Target, a RelE/ParE family toxin of a type II toxin-antitoxin system from Alphaproteobacteria (possibly a single domain): MGYRFSEQALNDADALYQSSLDQFGPRAAERYFAFMLNAAQFAADHPLASPERTGSSIPLRVRYFGAHLLVYQTVEGGIVIQRIFHQNQDWFDLL

Starting binder, a nanobody of 118 residues: QVKLEESGGGLVQAGGSLRLSCAASGSLSSNYLIGWFRQAPGKEREFVADIDWSDGSTYYADSVKGRFTIYRDNYKNTVYLQMNSLKPEDTAVYYCNAADVRRGTGYWGQGTQVTVSS

In silico complex, binder last:
Amino acid sequence: MGYRFSEQALNDADALYQSSLDQFGPRAAERYFAFMLNAAQFAADHPLASPERTGSSIPLRVRYFGAHLLVYQTVEGGIVIQRIFHQNQDWFDLL
Amino acid sequence: QVKLEESGGGLVQAGGSLRLSCAASGSLSSNYLIGWFRQAPGKEREFVADIDWSDGSTYYADSVKGRFTIYRDNYKNTVYLQMNSLKPEDTAVYYCNAADVRRGTGYWGQGTQVTVSS
Repeated sequence: MGYRFSEQALNDADALYQSSLDQFGPRAAERYFAFMLNAAQFAADHPLASPERTGSSIPLRVRYFGAHLLVYQTVEGGIVIQRIFHQNQDWFDLL
Repeated sequence: QVKLEESGGGLVQAGGSLRLSCAASGSLSSNYLIGWFRQAPGKEREFVADIDWSDGSTYYADSVKGRFTIYRDNYKNTVYLQMNSLKPEDTAVYYCNAADVRRGTGYWGQGTQVTVSS
């Protein structure tokens, strides 16, 4: 099972990488980014294991990693990562 | 939780050497990169060097390669920055940083001043 990032999720990932680079340096940023990609792959391999967000017209699910979370939807053949948020954001208001 | 205490800063003539120490307290794991940033007056904080707690590998900013060496003492939970061939542009407050690459969090020391006189 595979994953892809929406255009919004790509922008979120870039912002995460840049923030990590500024706060922790190049190797920390690369490793945390790799950790995010592992979480994305886990969600793709187990698409129904994470809780579904209620009230959405499209079924959205949330997978946590470190201090962040992936918002994704299931599709044929895998998942689409729609957004990446910090756990301390009011992320459910932004969906 | 990790606490970091820097020491070893001071005043040194250009061309001289200085060794900074960063003593870490708390549990360190293989997920940590521990290293140094610096901030000169009126400038943004910049990365200097880090060391991987798991395998001891090192990484340096281009501006310090060949002059600075980072190394660790696992027994003392301490990271050192040996700074050789110091230049006035190395003048800054040097901060120790420990980044937990699994949690996406990090810890900072309070900083130690390094001043390189011409």

The site was largely helical. It took in target L16, S19, S20, Q23 and F24, a turn at G25, and then P26, R27, A28, R31, Y32 and F35, with loop residues G66 and A67 and strand residue H68 alongside. Residues were numbered sequentially along each chain, not by an antibody scheme. All structures and all gains, losses and ties described here were computed, not measured.

In the starting model, the binder's CDR2 formed salt bridges from D50 to target R27 and from D52 to target R31. Its S57 hydrogen-bonded to R27, and its Y59 lay against P26 and R27. CDR1 residue L33 rested on target R27, A28 and R31, while framework residues F37 and F47 covered target F24, G25 and P26. In CDR3, A99 met target F24, V101 met A28 and R31, R102 lay on F35, and R103 made a backbone-to-backbone hydrogen bond with A67. Each design changed the binder and was compared with the reference, the best design up to that point, initially the starting nanobody.

The predicted effect of G104Y on binding was a large decrease. This CDR3 glycine had only grazed target F24 and Y32, and with tyrosine the complex could not be modelled with confidence. The loop may have struggled to accommodate a ring in place of a flexible glycine, but there were no reliable contacts to confirm this. The change was discarded.

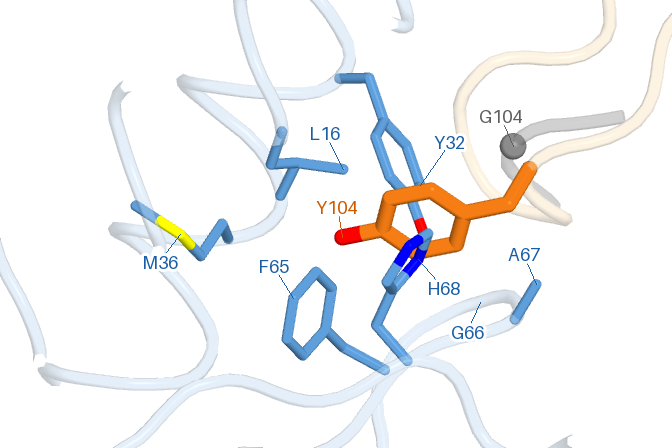
G104Y laid onto the earlier design's pose near target L16, Y32, A67 and H68, with the old side chain in gray, the new one in orange and target residues in blue. Dashes in these pictures mark polar contacts in a single prediction; some don't hold up in repeat predictions, and the text doesn't count them.

Following S57D, predicted binding to the target was essentially unaltered. In CDR2, the backbone hydrogen bond to target R27 survived, and the serine's side-chain hydrogen bond became a salt bridge. R27 was already paired with binder D50, so another negative charge may have had little to add. Serine was retained.

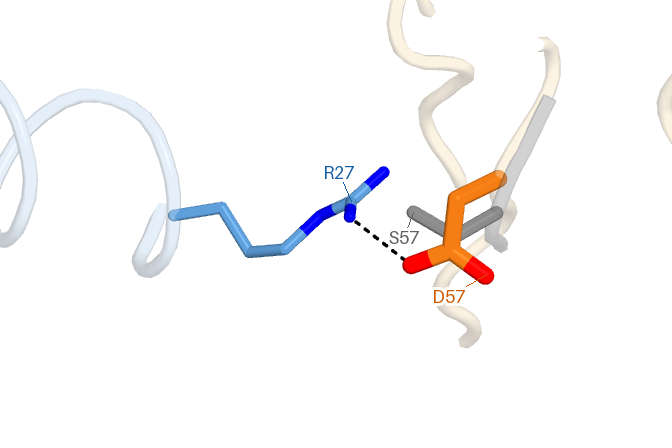
S57D beside target R27.

The D50I change seemed to hurt predicted binding badly. It removed the CDR2 carboxylate that had paired with target R27, and no dependable binding arrangement emerged. A branched hydrocarbon cannot balance arginine's charge or accept its hydrogen bonds, which probably accounted for the loss. The reference stood.

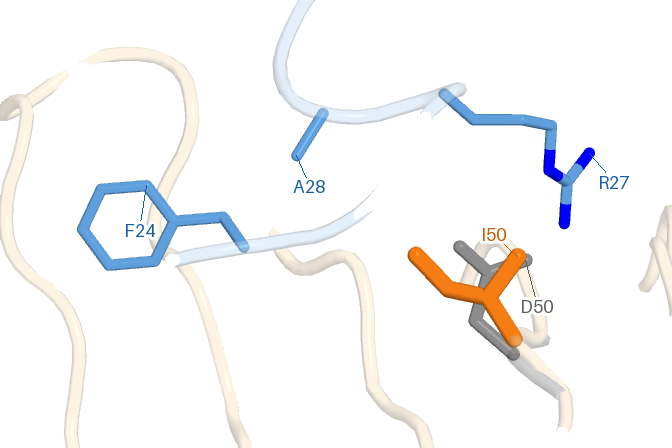
D50I laid onto the earlier design's pose, with target F24, R27 and A28.

For T58V, the computed effect on binding was negligible. Threonine and valine, which are similar in shape, both made only glancing contact with target R27, suggesting that the hydroxyl at this CDR2 position contributed little. The change was not kept.

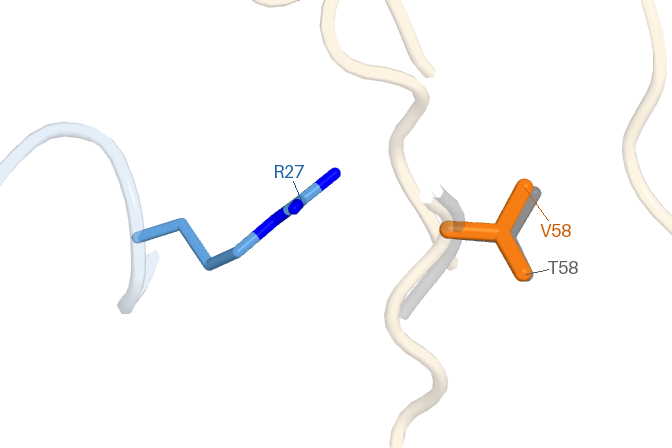
T58V near target R27.

Following D50G, predicted binding was reduced. The salt bridge to target R27 disappeared with the side chain, and the binder's placement became uncertain. Because glycine adds no bulk, the result pointed to a need for the aspartate itself, which stayed in the reference.

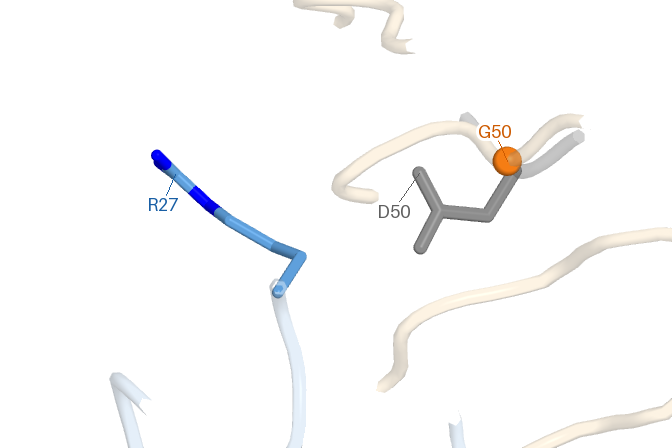
D50G with target R27.

The D50R change appeared to weaken modelled binding severely. Again, no trustworthy pose replaced the salt-bridged one. A long, positive side chain where target R27 had found a negative partner would be expected to bring both repulsion and crowding, and the change was dropped.

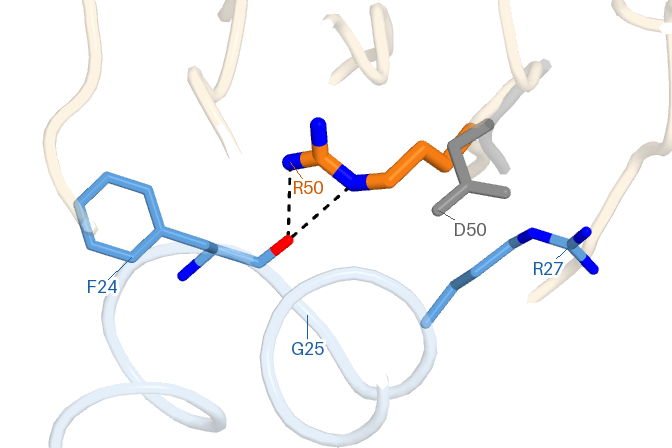
D50R with target F24, G25 and R27.

The predicted difference in binding for I51E was close to none. Although it adjoined D50 in CDR2, this position only brushed target R27 as either isoleucine or glutamate, and no salt bridge formed. Merely placing an acid near the arginine was apparently not enough, and isoleucine remained.

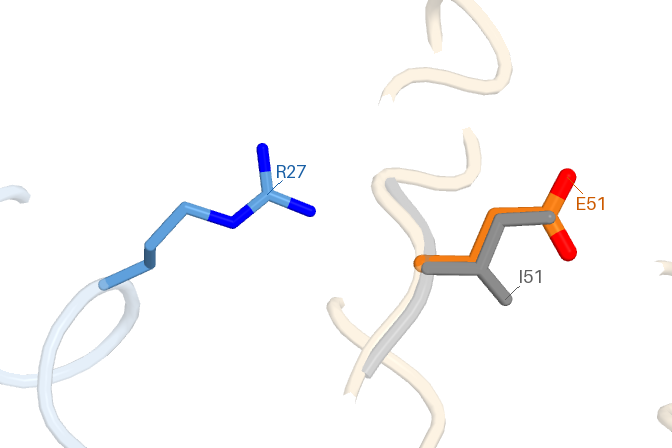
I51E near target R27.

Following R102L, predicted binding was enhanced. Both the old and the new CDR3 side chain lay against target F35, so the contacts alone did not explain the gain. Leucine plausibly offered the ring a better hydrophobic partner, while removing a positive charge from a loop that faced target R31. This design became the reference.

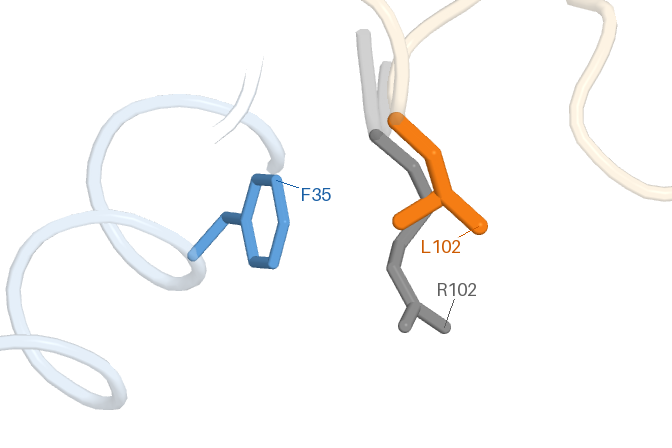
R102L against target F35.

The G104R change, made alongside L102, seemed to hurt predicted binding. Glycine had only skimmed target F24, Y32 and A67, whereas arginine hydrogen-bonded to S19 and S20 and lay against F24, Y32 and H68. However, binder L33 and V101 both lost contact with target R31, and binder R103 lost its backbone bond to A67. These losses, perhaps with the cost of putting a charge among aromatic rings, appeared to outweigh the new contacts. Glycine was kept.

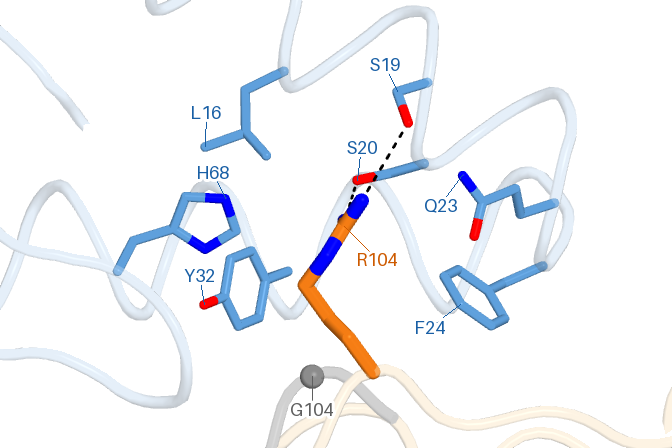
G104R among target L16, S19, S20, Q23, F24, Y32 and H68.

For S54G, the computed change in binding was minimal. Neither residue at this CDR2 position made lasting contact with the target, so there was little to gain or lose, and the reference was unchanged.

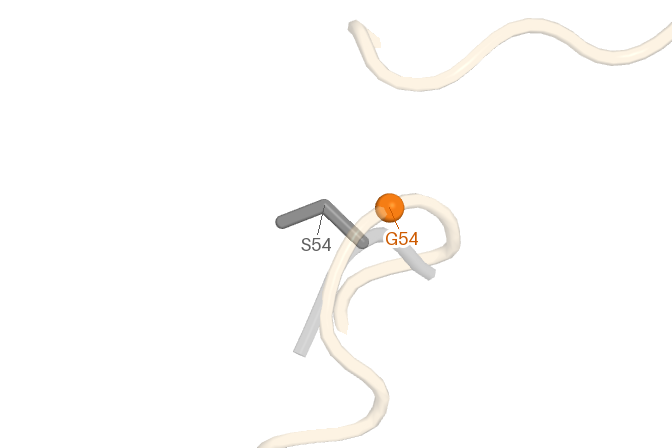
S54G, with no target residue close enough to be drawn.

Following L33I, predicted binding was reduced. Like leucine, isoleucine in CDR1 rested on target R27, A28 and R31, but contacts around it shifted. Target G25 passed from binder F47 to F37, binder D50 gained packing against R27, and binder N97 hydrogen-bonded to the backbone of Q23. These shifts did not clearly explain the decline, although branching closer to the backbone may have altered how the binder sat. Leucine stayed.

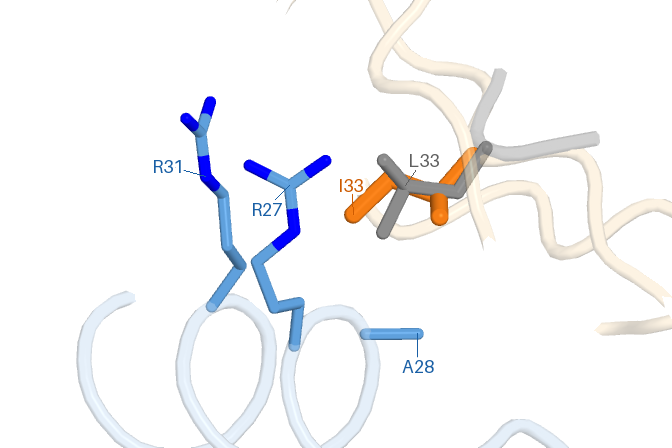
L33I against target R27, A28 and R31.

The G104Y change, repeated on the reference carrying L102, seemed to help predicted binding. Where glycine had made only marginal contacts, tyrosine nestled against target L16, S20, F24, Y32 and H68 and hydrogen-bonded to S19. Binder V101 also reached Y32, although the backbone bond from binder R103 to A67 was lost. An uncharged ring with a polar tip appeared well matched to this mixture of hydrophobic residues and serines. The earlier G104Y design had differed only in having R102, so the benefit evidently depended on that neighbor, for reasons the contacts did not reveal. R102L+G104Y became the reference.

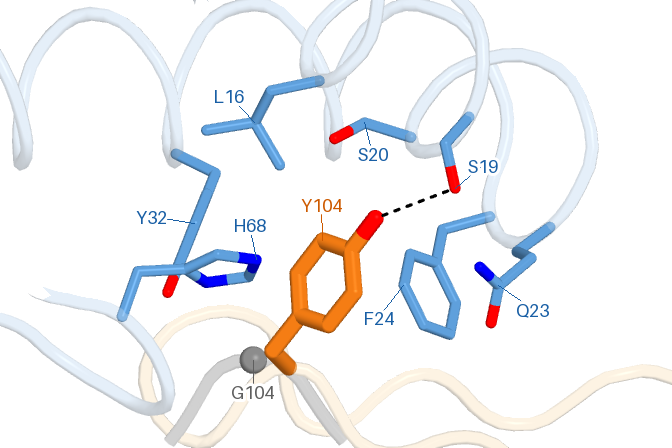
G104Y among target L16, S19, S20, Q23, F24, Y32 and H68.

The predicted effect of D50S on binding was a decrease. Serine did not keep hold of target R27. Binder D52 picked up a salt bridge to that arginine, and binder S30 gained a backbone hydrogen bond to R31, but binder S57 lost its bonds to R27 and Y59 came away from P26. Aspartate at position 50 thus seemed to hold R27 where the rest of CDR2 could engage it, and it was retained.

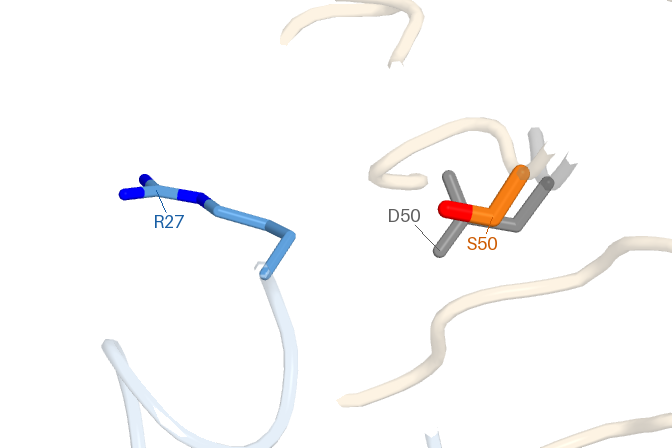
D50S with target R27.

Following L33E, predicted binding was sharply reduced. The glutamate kept leucine's contacts with target R27 and A28 and added a hydrogen bond to the A28 backbone and a salt bridge to R31, while binder Y104 gained a hydrogen bond to S20. The contacts therefore did not account for the loss. One possibility was that stripping water from a carboxylate in this packed position, near the acidic binder residues D50 and D52, cost more than the new bonds returned. The change was rejected.

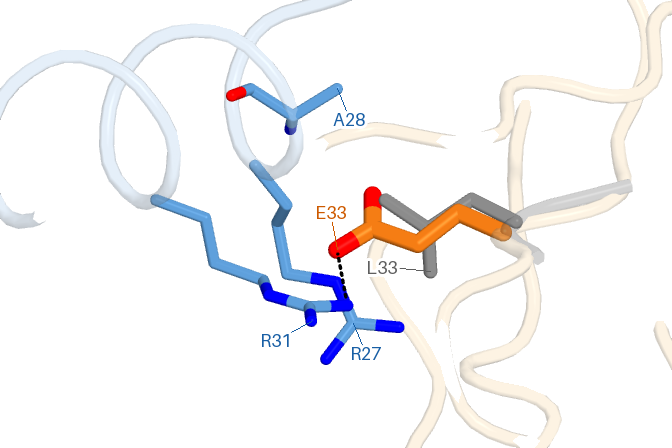
L33E against target R27, A28 and R31.

The A99F change appeared to improve modelled binding. Alanine in CDR3 had touched target F24, and phenylalanine extended across both F24 and A28, while binder V101 gave up its contact with A28. In the framework, F37 gained contact with target Q23 and W108 with F24, and the hydrogen bond from binder Y104 moved from S19 to S20. The larger ring probably filled spare room and completed an aromatic cluster around F24. This design became the reference.

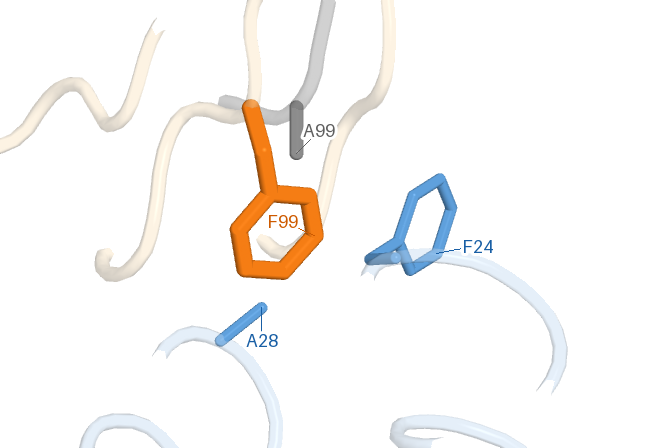
A99F against target F24 and A28.

For S54G, retested on this reference, the computed effect on binding was again negligible. The position still had no persistent contact with the target, and serine was left in place.

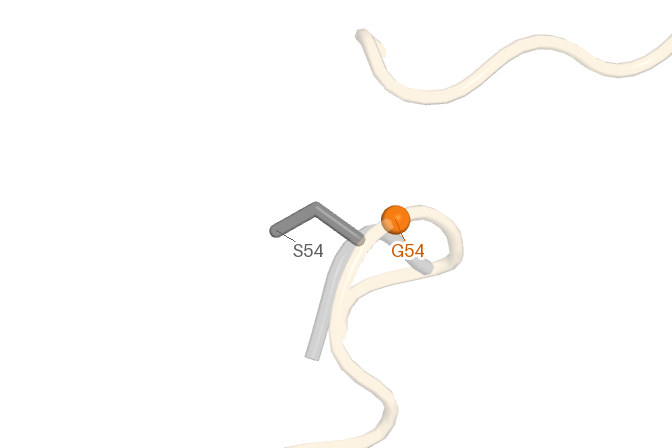
S54G, with no target residue near enough to be shown.

The best design overall was A99F+R102L+G104Y, with all of its changes in CDR3. It was predicted to bind far better than the starting nanobody, and its interface was modelled with confidence.

Final sequence: QVKLEESGGGLVQAGGSLRLSCAASGSLSSNYLIGWFRQAPGKEREFVADIDWSDGSTYYADSVKGRFTIYRDNYKNTVYLQMNSLKPEDTAVYYCNAFDVLRYTGYWGQGTQVTVSS

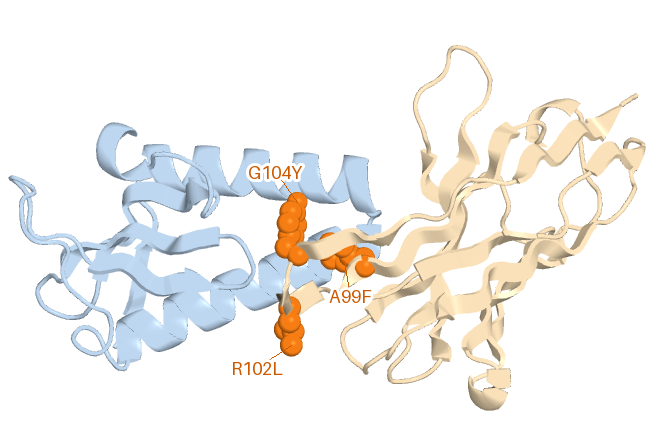
The whole final complex, with the target in pale blue, the binder in pale orange and the side chains that differ from the start as orange spheres.

Taken together, the predictions favored a binder that met target R27 and R31 with well-placed acids and covered the neighboring hydrophobic surface with uncharged side chains. Binder D50 was central to holding R27, supported by S57 and Y59, while D52 paired with R31, though it was never varied. Position 33 favored leucine over isoleucine and especially over glutamate. In CDR3, the predictions favored phenylalanine at 99 against target F24 and A28, leucine at 102 against F35, and, with that leucine present, tyrosine at 104 among L16, S20, F24, Y32 and H68. Framework residues F37, F47 and W108 completed the cover over target Q23 to P26, whereas the changes tried at binder positions 51, 54, 57 and 58 made little difference. The predictions argued against replacing D50, particularly with a bulky or positive residue, against pairing Y104 with R102, and against putting charges at 33 or 104, even where they formed new polar bonds.